Designing a minibinder against an oyster actin-depolymerizing factor

The surface that the binder covers on actin-depolymerizing factor 6-like, a protein from oysters (Ostreidae), centres on a helix bearing nonpolar side chains, serines and lysines. Beside it lie strands, aspartate-bearing loops and a stretch near the amino terminus. The binder is a helical miniprotein of 65 residues.

Target sequence: MPGGGMSGVTVADDAVTAYQALQKNKEHSFIIFKIQDEKKIIVAEKGDKSQSWDELISRLPPDNGAYVVYDLSYKAKSGAENTKPILITWAPDTASIKVKMMYSSSKDSLKKKLGEGLGIEIQANDHSDLDLNEIRQKQESKY

Starting binder: DEIDEEFERAYEYLLKLKEESEENGFSPKYQRKIDDLLEAFEESRNDKEDKRLALRYYKFTMNNQ

Here is the predicted structure of the unmutated complex.
């Protein structure tokens, strides 16, 4: 409970392991999390380095929520190619208000458990919010 | 108390935003976000823990716009 955040939703310890594998070891291109039983954020899926943004998008539930950490490639202000894990909260318009509220209100619990290193955060309510070029521009403009 | 006061301020502001969005023809996507928040607040106003969740949803939606 003390480490689970303000809503009472906790985060499974393997979330940290998966995040570090993505961030430090570059083992995954994305991680999808879900809230299990309205109580616990768990790792639902991991994408390997060969899997694309389109593969990630195809796996998002159409009427339920998810969290995504995606290892975003972008150009640093120095001009160097870089990567940064970004956090996406998927709360689609076709999901219930309870789902939207639960995922939105629990995002900080996940972020706190994962720790530092995240780039920008995106709220996505439909696929028009998931334009990779626009997301990359946001990361590049902020950093 | 603080939660109840914050909840009422946010609710009043959402009502103002709904009126403005309808009068000024803001995007359907923006209006849907306001409507969703209002529905969440309407469902939450009789329970303090529900109010806390609704306030986090509000802050997430409004502060990431």
């Amino acid at each position: 409970m003390p480490g689970g955040g303000m809503s009472g939703v906790t985060v499974a310890d393997d979330a940290v392991t998966a995040y570090q594998a993505l961030q430090k070891n570059k083992e995954h291109s994305f991680i999808i999390f879900k809230i299990q039983d309205e109580k616990k954020i768990i790792v639902a899926e991991k994408g390997d380095k060969s899997q694309s943004w389109d593969e990630l998008i195809s796996r998002l539930p159409p009427d339920n929520g998810a969290y995504v950490v995606y290892d975003l490639s972008y150009k640093a202000k120095s001009g160097a190619e870089n990567t940064k894990p970004i956090l996406i909260t998927w709360a689609p318009d076709t999901a219930s208000i309870k789902v939207k509220m639960m995922y939105s209100s629990s995002k900080d619990s996940l972020k706190k458990k994962l720790g530092e290193g995240l780039g920008i955060e995106i709220q996505a309510n439909d696929h028009s919010d998931l334009d990779l070029n626009e997301i990359r521009q946001k990361q590049e403009s902020k950093y | 108390d603080e939660i109840d006061e914050e909840f009422e301020r946010a609710y009043e502001y959402l009502l103002k935003l709904k009126e403005e969005s309808e009068e000024n023809g803001f995007s359907p996507k923006y209006q849907r976000k306001i409507d969703d928040l209002l529905e969440a607040f309407e469902e939450s106003r009789n329970d303090k823990e529900d109010k806390r969740l609704a306030l986090r949803y509000y802050k997430f939606t409004m502060n990431n716009q």

Every structure and every change in binding described here is predicted, not measured. Each step makes substitutions in the parent, meaning the best binder so far, and they are carried forward only if predicted affinity improves.

Step 1 changes lysine 29 to leucine and alanine 40 to glutamate, both in the binder's second helix. Lys29 forms salt bridges with target Asp126 and Asp129 and a hydrogen bond with Ser128, while Ala40 grazes target Ile97 and Met101. Predicted affinity falls sharply, and the variant cannot be placed reliably on the target. Leucine cannot pair with aspartates, and glutamate brings charge near nonpolar side chains, so either may be responsible.

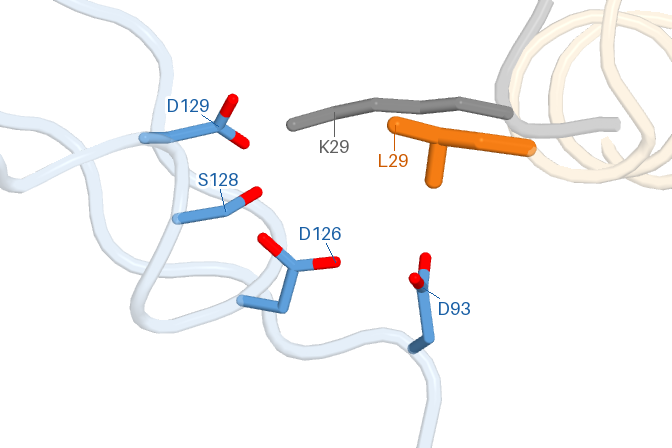
Lysine 29 to leucine, overlaid on the parent's pose, with the old side chain gray, the new one orange, and target Asp93, Asp126, Ser128 and Asp129 blue. Throughout, dashed lines are the polar contacts of just the one model drawn; the text goes by what most predictions agree on, which may be fewer bonds.

Step 2 changes glutamine 31 to arginine and tyrosine 57 to phenylalanine. Gln31 makes no lasting contact, whereas Tyr57, in the third helix, rests against target Lys100, Met101 and Ser104. Predicted affinity decreases. Arg31 stays off the target and Phe57 keeps the same neighbours, so the tyrosine hydroxyl may matter, although the contacts do not show how.

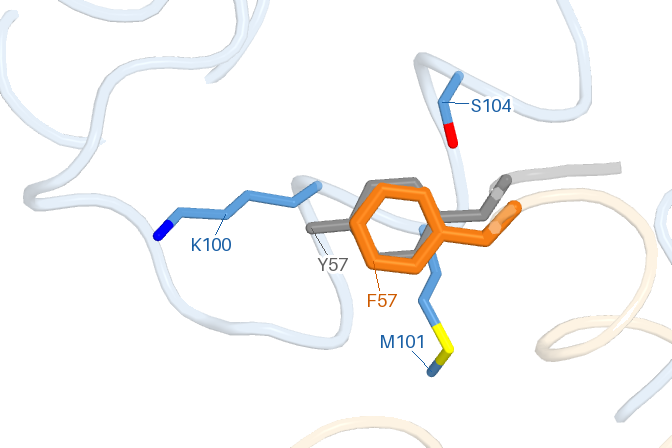
Tyrosine 57 to phenylalanine, with target Lys100, Met101 and Ser104.

Step 3 changes tyrosine 57 to methionine and phenylalanine 60 to tyrosine. One turn beyond Tyr57 and its patch of target helix, Phe60 nestles among target Thr89, Ser104, Lys107 and Gln123. Predicted affinity is essentially unchanged, and the parent stays. Met57 retains the old contacts, while Tyr60 loses only Thr89. Both substitutions may be tolerated here, or their effects may cancel.

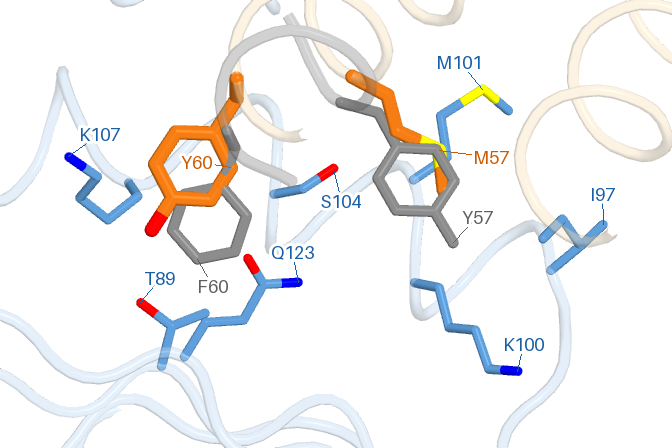
Tyrosine 57 to methionine and phenylalanine 60 to tyrosine, with target Thr89, Met101, Ser104 and Lys107.

Step 4 changes arginine 52 to isoleucine and leucine 55 to isoleucine, at third-helix positions with no persistent target contact. Predicted affinity increases, making this the new parent. Neither isoleucine engages the target, and binder Arg56 loses its hydrogen bond to the backbone of target Met6. The contacts do not explain the gain.

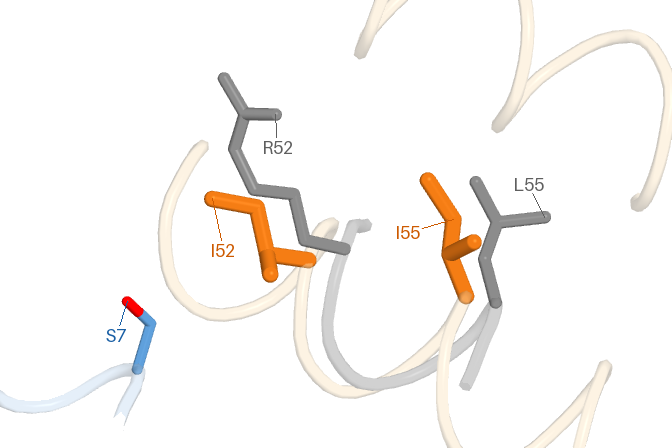
Arginine 52 to isoleucine and leucine 55 to isoleucine, with target Ser7.

Step 5 changes arginine 32 to asparagine and lysine 33 to asparagine in the second helix. Arg32 lies against target Asp93 in a salt bridge, and Lys33 brushes target Asn125. There is a large fall in predicted affinity. Asn33 keeps that light touch, but Asn32 has no partner, and binder Lys29 loses its bridge to target Asp126. This acidic region probably needs positive charge opposite it.

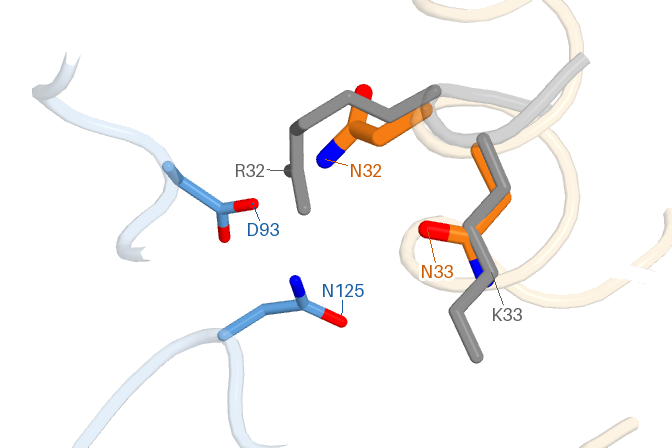
Arginine 32 to asparagine and lysine 33 to asparagine, with target Asp93 and Asn125.

Step 6 changes arginine 56 to alanine and phenylalanine 60 to arginine. Arg56 leans on target Ser105, and Phe60 spans the target's helix and strands. Predicted affinity falls. The binder shifts, with Ala56 still against Ser105. Arg60 gains a salt bridge to target Asp108, but leaves Thr89 and Gln123 and sits beside the like charge of Lys107. Even with a further bridge from binder Asp50 to target Lys98, the new pairings apparently fail to compensate.

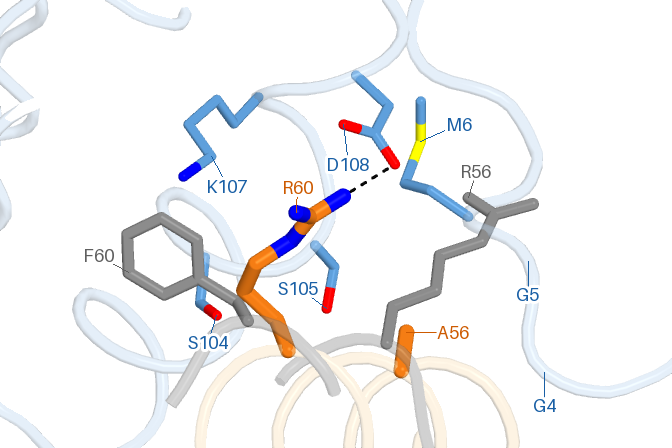
Arginine 56 to alanine and phenylalanine 60 to arginine, with target Ser104, Ser105, Lys107 and Asp108.

Step 7 changes alanine 40 to isoleucine and glutamate 49 to phenylalanine. Ala40 just reaches target Ile97 and Met101, and Glu49, in the third helix, skims target Met6 and Ser7. Predicted affinity decreases greatly, and no dependable binding arrangement emerges. Added bulk may be hard to accommodate at one or both positions.

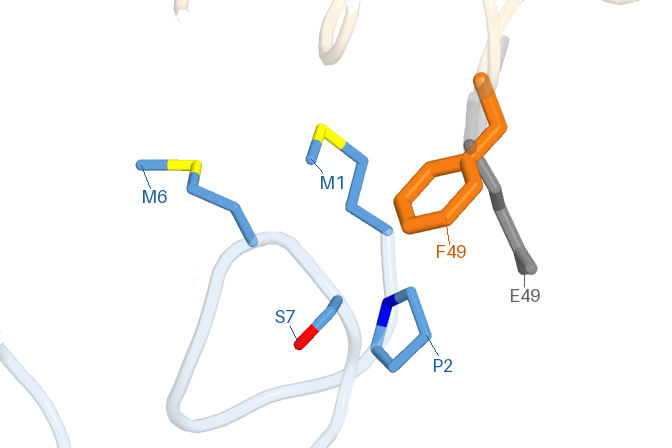
Glutamate 49 to phenylalanine, with target Met1, Pro2, Met6 and Ser7.

Step 8 changes isoleucine 52 to threonine and tyrosine 57 to glutamate. Ile52 has no regular partner, while Tyr57 covers target Lys100, Met101 and Ser104. Predicted affinity falls steeply, and the binder's placement becomes uncertain. A likely cause is the cost of burying a carboxylate against methionine in place of an aromatic ring.

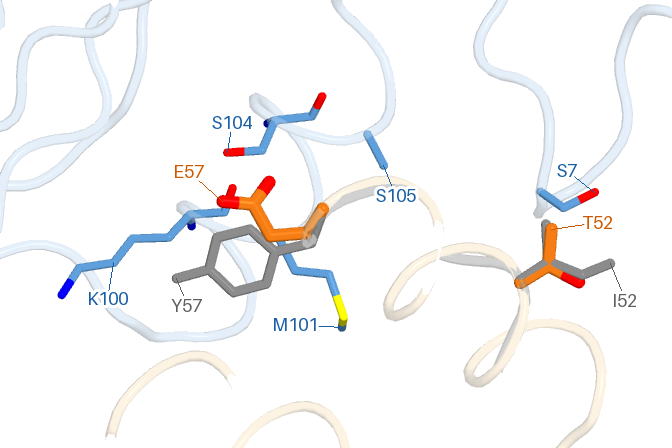
Isoleucine 52 to threonine and tyrosine 57 to glutamate, overlaid on the parent's pose, with target Ser7, Lys100, Met101 and Ser104.

Step 9 changes tyrosine 13 to arginine and threonine 61 to valine. Tyr13, in the first helix, is outside the interface, and Thr61, in the third, lightly touches target Gln123. Predicted affinity rises, and both substitutions join the parent. The contacts stay as they were, so any benefit may arise within the binder itself.

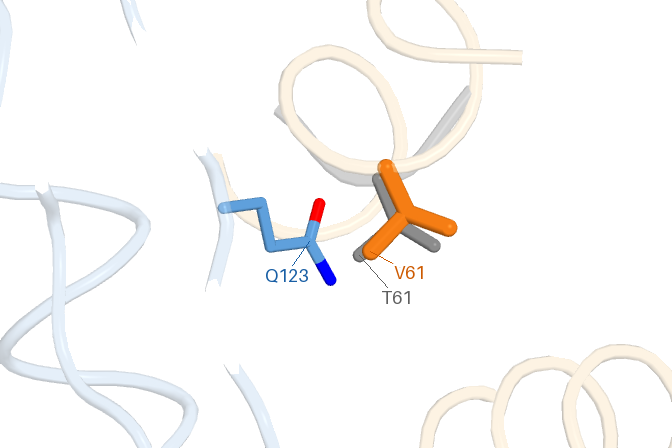
Threonine 61 to valine, with target Gln123.

Step 10 changes isoleucine 34 to valine and tyrosine 57 to methionine. Ile34, in the second helix, does not engage the target, while Tyr57 lies over target Met101 and its neighbours. The decrease in predicted affinity is large. Val34 remains uninvolved, Met57 reaches the same residues, and binder Asn64 even settles against target Gln123. Flexible methionine may be a poor replacement for a rigid ring, a cost that Tyr60 could have masked in step 3.

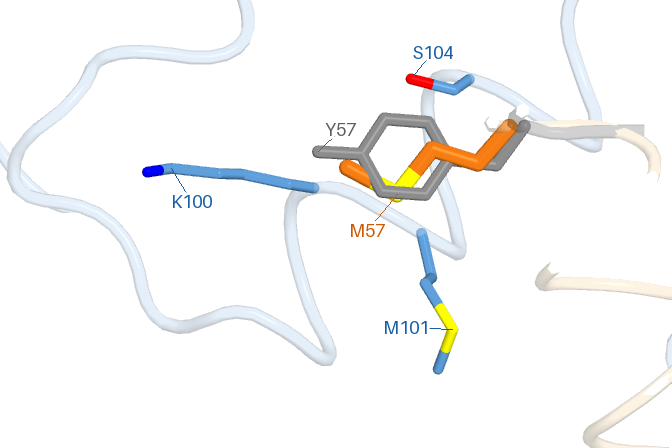
Tyrosine 57 to methionine, with target Lys100, Met101 and Ser104.

Step 11 changes aspartate 36 to serine and glutamate 49 to tyrosine. Asp36, in the second helix, presses against target Ile97 and Lys100 and forms a salt bridge with the lysine, despite lying near the like-charged Asp93. Glu49 grazes target Gly5 and Met6. Predicted affinity decreases. Ser36 offers Lys100 only a hydrogen bond, Tyr49 loses touch with the target, and nearby contacts rearrange. The salt bridge may be worth more than relief from the repulsion.

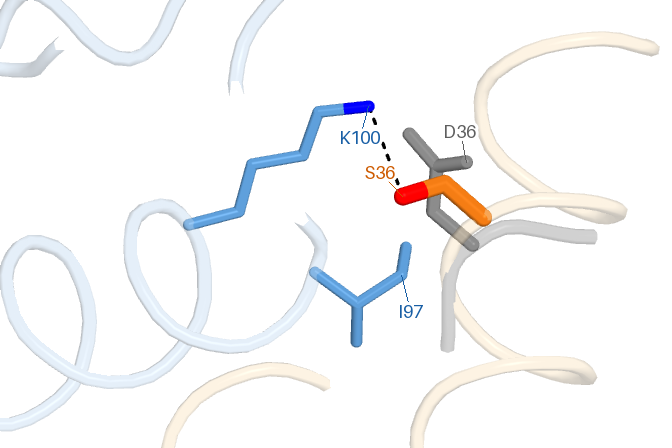
Aspartate 36 to serine, with target Ile97 and Lys100.

Step 12 changes lysine 33 to aspartate and phenylalanine 60 to histidine. Lys33 skims target Gln123 and Asn125, and Phe60 contacts target Thr89, Ser104, Lys107 and Gln123. Predicted affinity falls far below the parent's. Asp33 makes no contact, His60 loses Thr89 and Gln123, and the bridge from binder Lys29 to target Asp126 breaks. A smaller, polar ring and negative charge near an acidic patch are both plausible causes.

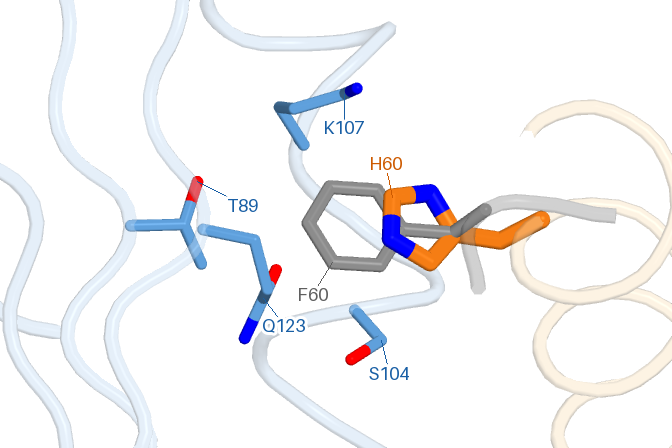
Phenylalanine 60 to histidine, with target Thr89, Ser104, Lys107 and Gln123.

Step 13 changes leucine 53 to methionine and tyrosine 57 to methionine. Leu53 fits against target Ser7, Met101 and Ser105, sharing Met101 with binder Tyr57. Predicted affinity decreases sharply. The binder docks differently, with both methionines on target Lys98 and Met101, and Met57 also on Ile97. The shapes of the original pair probably help to fix its position.

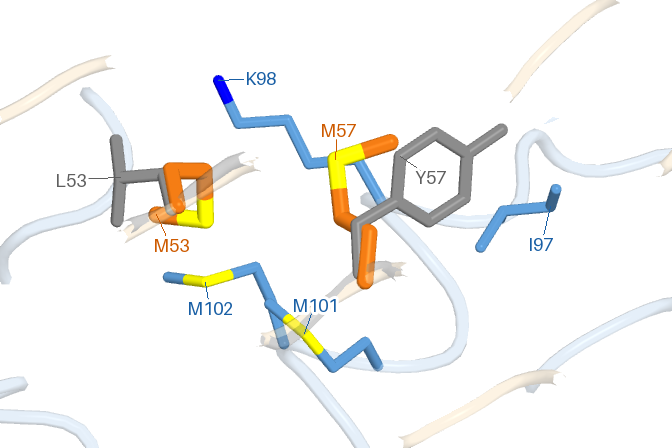
Leucine 53 to methionine and tyrosine 57 to methionine, with the parent overlaid on the variant's pose, beside target Ile97, Lys98, Met101 and Met102.

Step 14 changes glutamate 43 to alanine and valine 61 to isoleucine. Glu43, in the second helix, brushes target Ile97, as Val61 does target Gln123. Predicted affinity falls. Ala43 is out of contact, Ile61 keeps its light touch, and binder Leu53 comes away from target Ser105. These small differences offer no clear explanation.

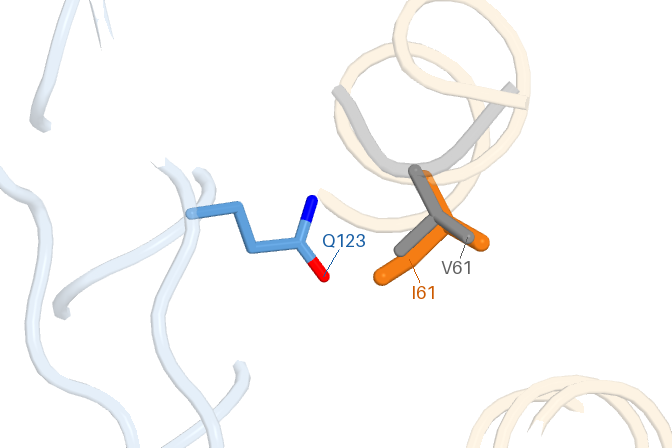
Valine 61 to isoleucine, with target Gln123.

Step 15 changes glutamate 19 to arginine and tyrosine 57 to methionine. Glu19 is in the first helix, off the interface, and Tyr57 meets target Lys100, Met101 and Ser104. Predicted affinity decreases greatly, although the contacts at both positions are unchanged. The resemblance to step 10 points to the missing ring, but neither step isolates it.

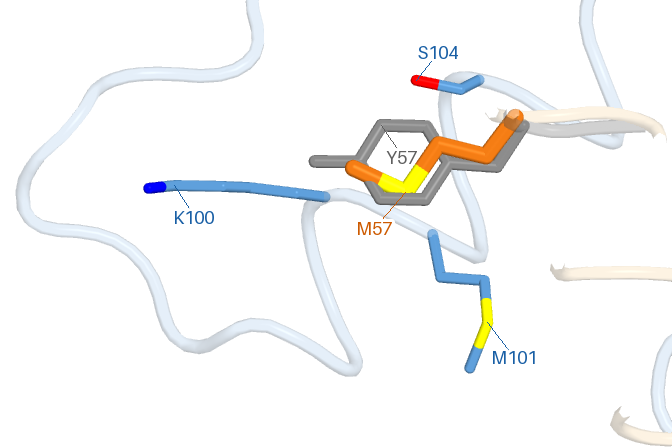
Tyrosine 57 to methionine, beside target Lys100, Met101 and Ser104.

Step 16 changes lysine 29 to isoleucine and phenylalanine 60 to isoleucine. Lys29 pairs with target Asp126 and Asp129, and Phe60 fills its site beside target Thr89 and Lys107. A steep fall in predicted affinity follows. Ile29 has no partner and Ile60 only grazes target Ser104 and Ser105. New backbone hydrogen bonds from binder Leu53 and Tyr57 to Ser105 seem unable to replace the lost charge pairing and packing.

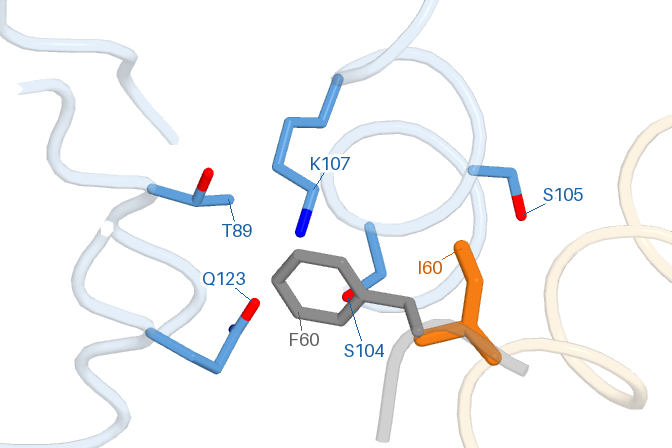
Phenylalanine 60 to isoleucine, with target Thr89, Ser104, Ser105, Lys107 and Gln123.

Step 17 changes isoleucine 3 to methionine and tyrosine 57 to phenylalanine. Ile3, in the first helix, is clear of the target, while Tyr57 sits on the patch around target Met101. Predicted affinity falls sharply. Met3 makes no contact and Phe57 keeps the patch, while binder Arg56 gains target Met6 and binder Leu53 loses target Ser105. Together with step 2, this suggests that the hydroxyl suits this partly polar surface.

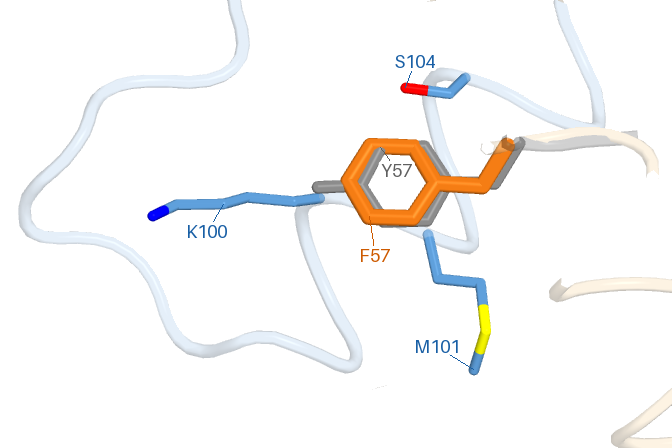
Tyrosine 57 to phenylalanine, beside target Lys100, Met101 and Ser104.

Step 18 changes arginine 32 to glutamate and alanine 54 to phenylalanine. Arg32 pairs with target Asp93, and Ala54, in the third helix, just reaches target Met101. Predicted affinity decreases steeply, leaving no trustworthy model of the complex. Glutamate probably repels Asp93, and the large ring may add crowding.

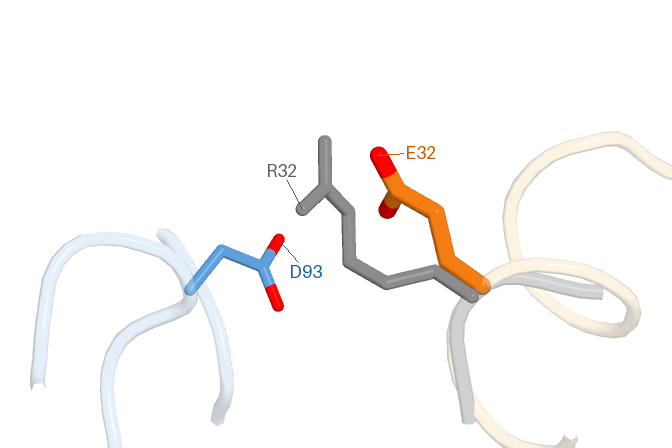
Arginine 32 to glutamate, overlaid on the parent's pose, with target Asp93.

Step 19 changes asparagine 63 to alanine and asparagine 64 to glycine at the tip of the third helix. Asn63 has no lasting contact, and Asn64 brushes target Gln123. Predicted affinity increases, and both substitutions are kept. Both new residues lightly touch Gln123, which also gains a backbone hydrogen bond with binder Phe60. Smaller side chains may let the helix end settle against the target's strand.

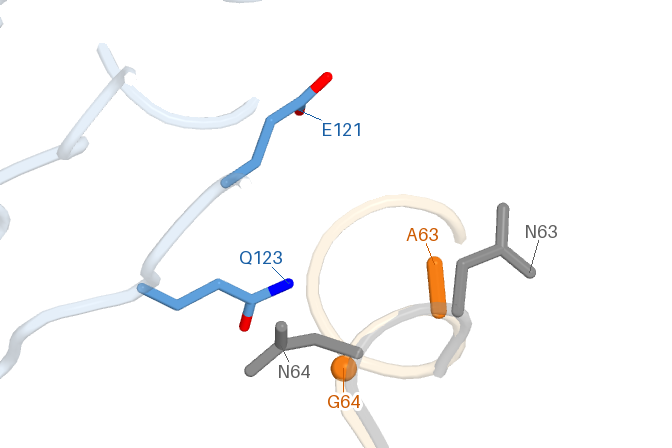
Asparagine 63 to alanine and asparagine 64 to glycine, with target Glu121 and Gln123.

The best design overall combines steps 4, 9 and 19, and so carries Arg13, Ile52, Ile55, Val61, Ala63 and Gly64. Its predicted affinity is far above that of the starting binder, and its interface is modelled with confidence.

Final binder: DEIDEEFERAYERLLKLKEESEENGFSPKYQRKIDDLLEAFEESRNDKEDKILAIRYYKFVMAGQ

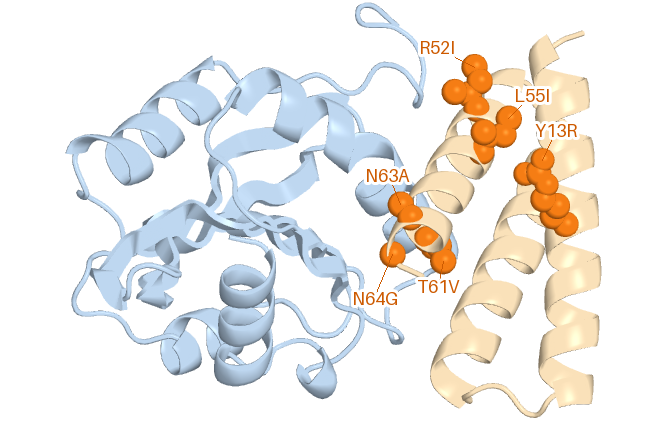
The final complex, with the target pale blue, the binder pale orange and side chains that differ from the start as orange spheres.

Against this target, the predictions favor matched charges along the binder's second helix: Lys29 opposite target Asp126 and Asp129, Arg32 opposite target Asp93, and Asp36 opposite target Lys100. Along the third helix they favor well-fitted packing, with Leu53 on target Met101 and Ser105, Tyr57 on target Lys100, Met101 and Ser104, and a large aromatic ring at position 60 reaching target Thr89 and Gln123. Tyrosine may also serve at 60. In the final model, binder Glu49, Ile52 and Arg56 also hold the target's loop at Met6 and Ser7.

The predictions disfavor variants that remove or reverse those charges, replace Tyr57 (with step 3 the neutral exception), put arginine, histidine or isoleucine at 60, or enlarge Ala40. Because the substitutions come in pairs, each preference is an inference. All the predicted gains come from leaving the central contacts intact and changing positions at or beyond the rim of the interface, including smaller residues at the end of the third helix.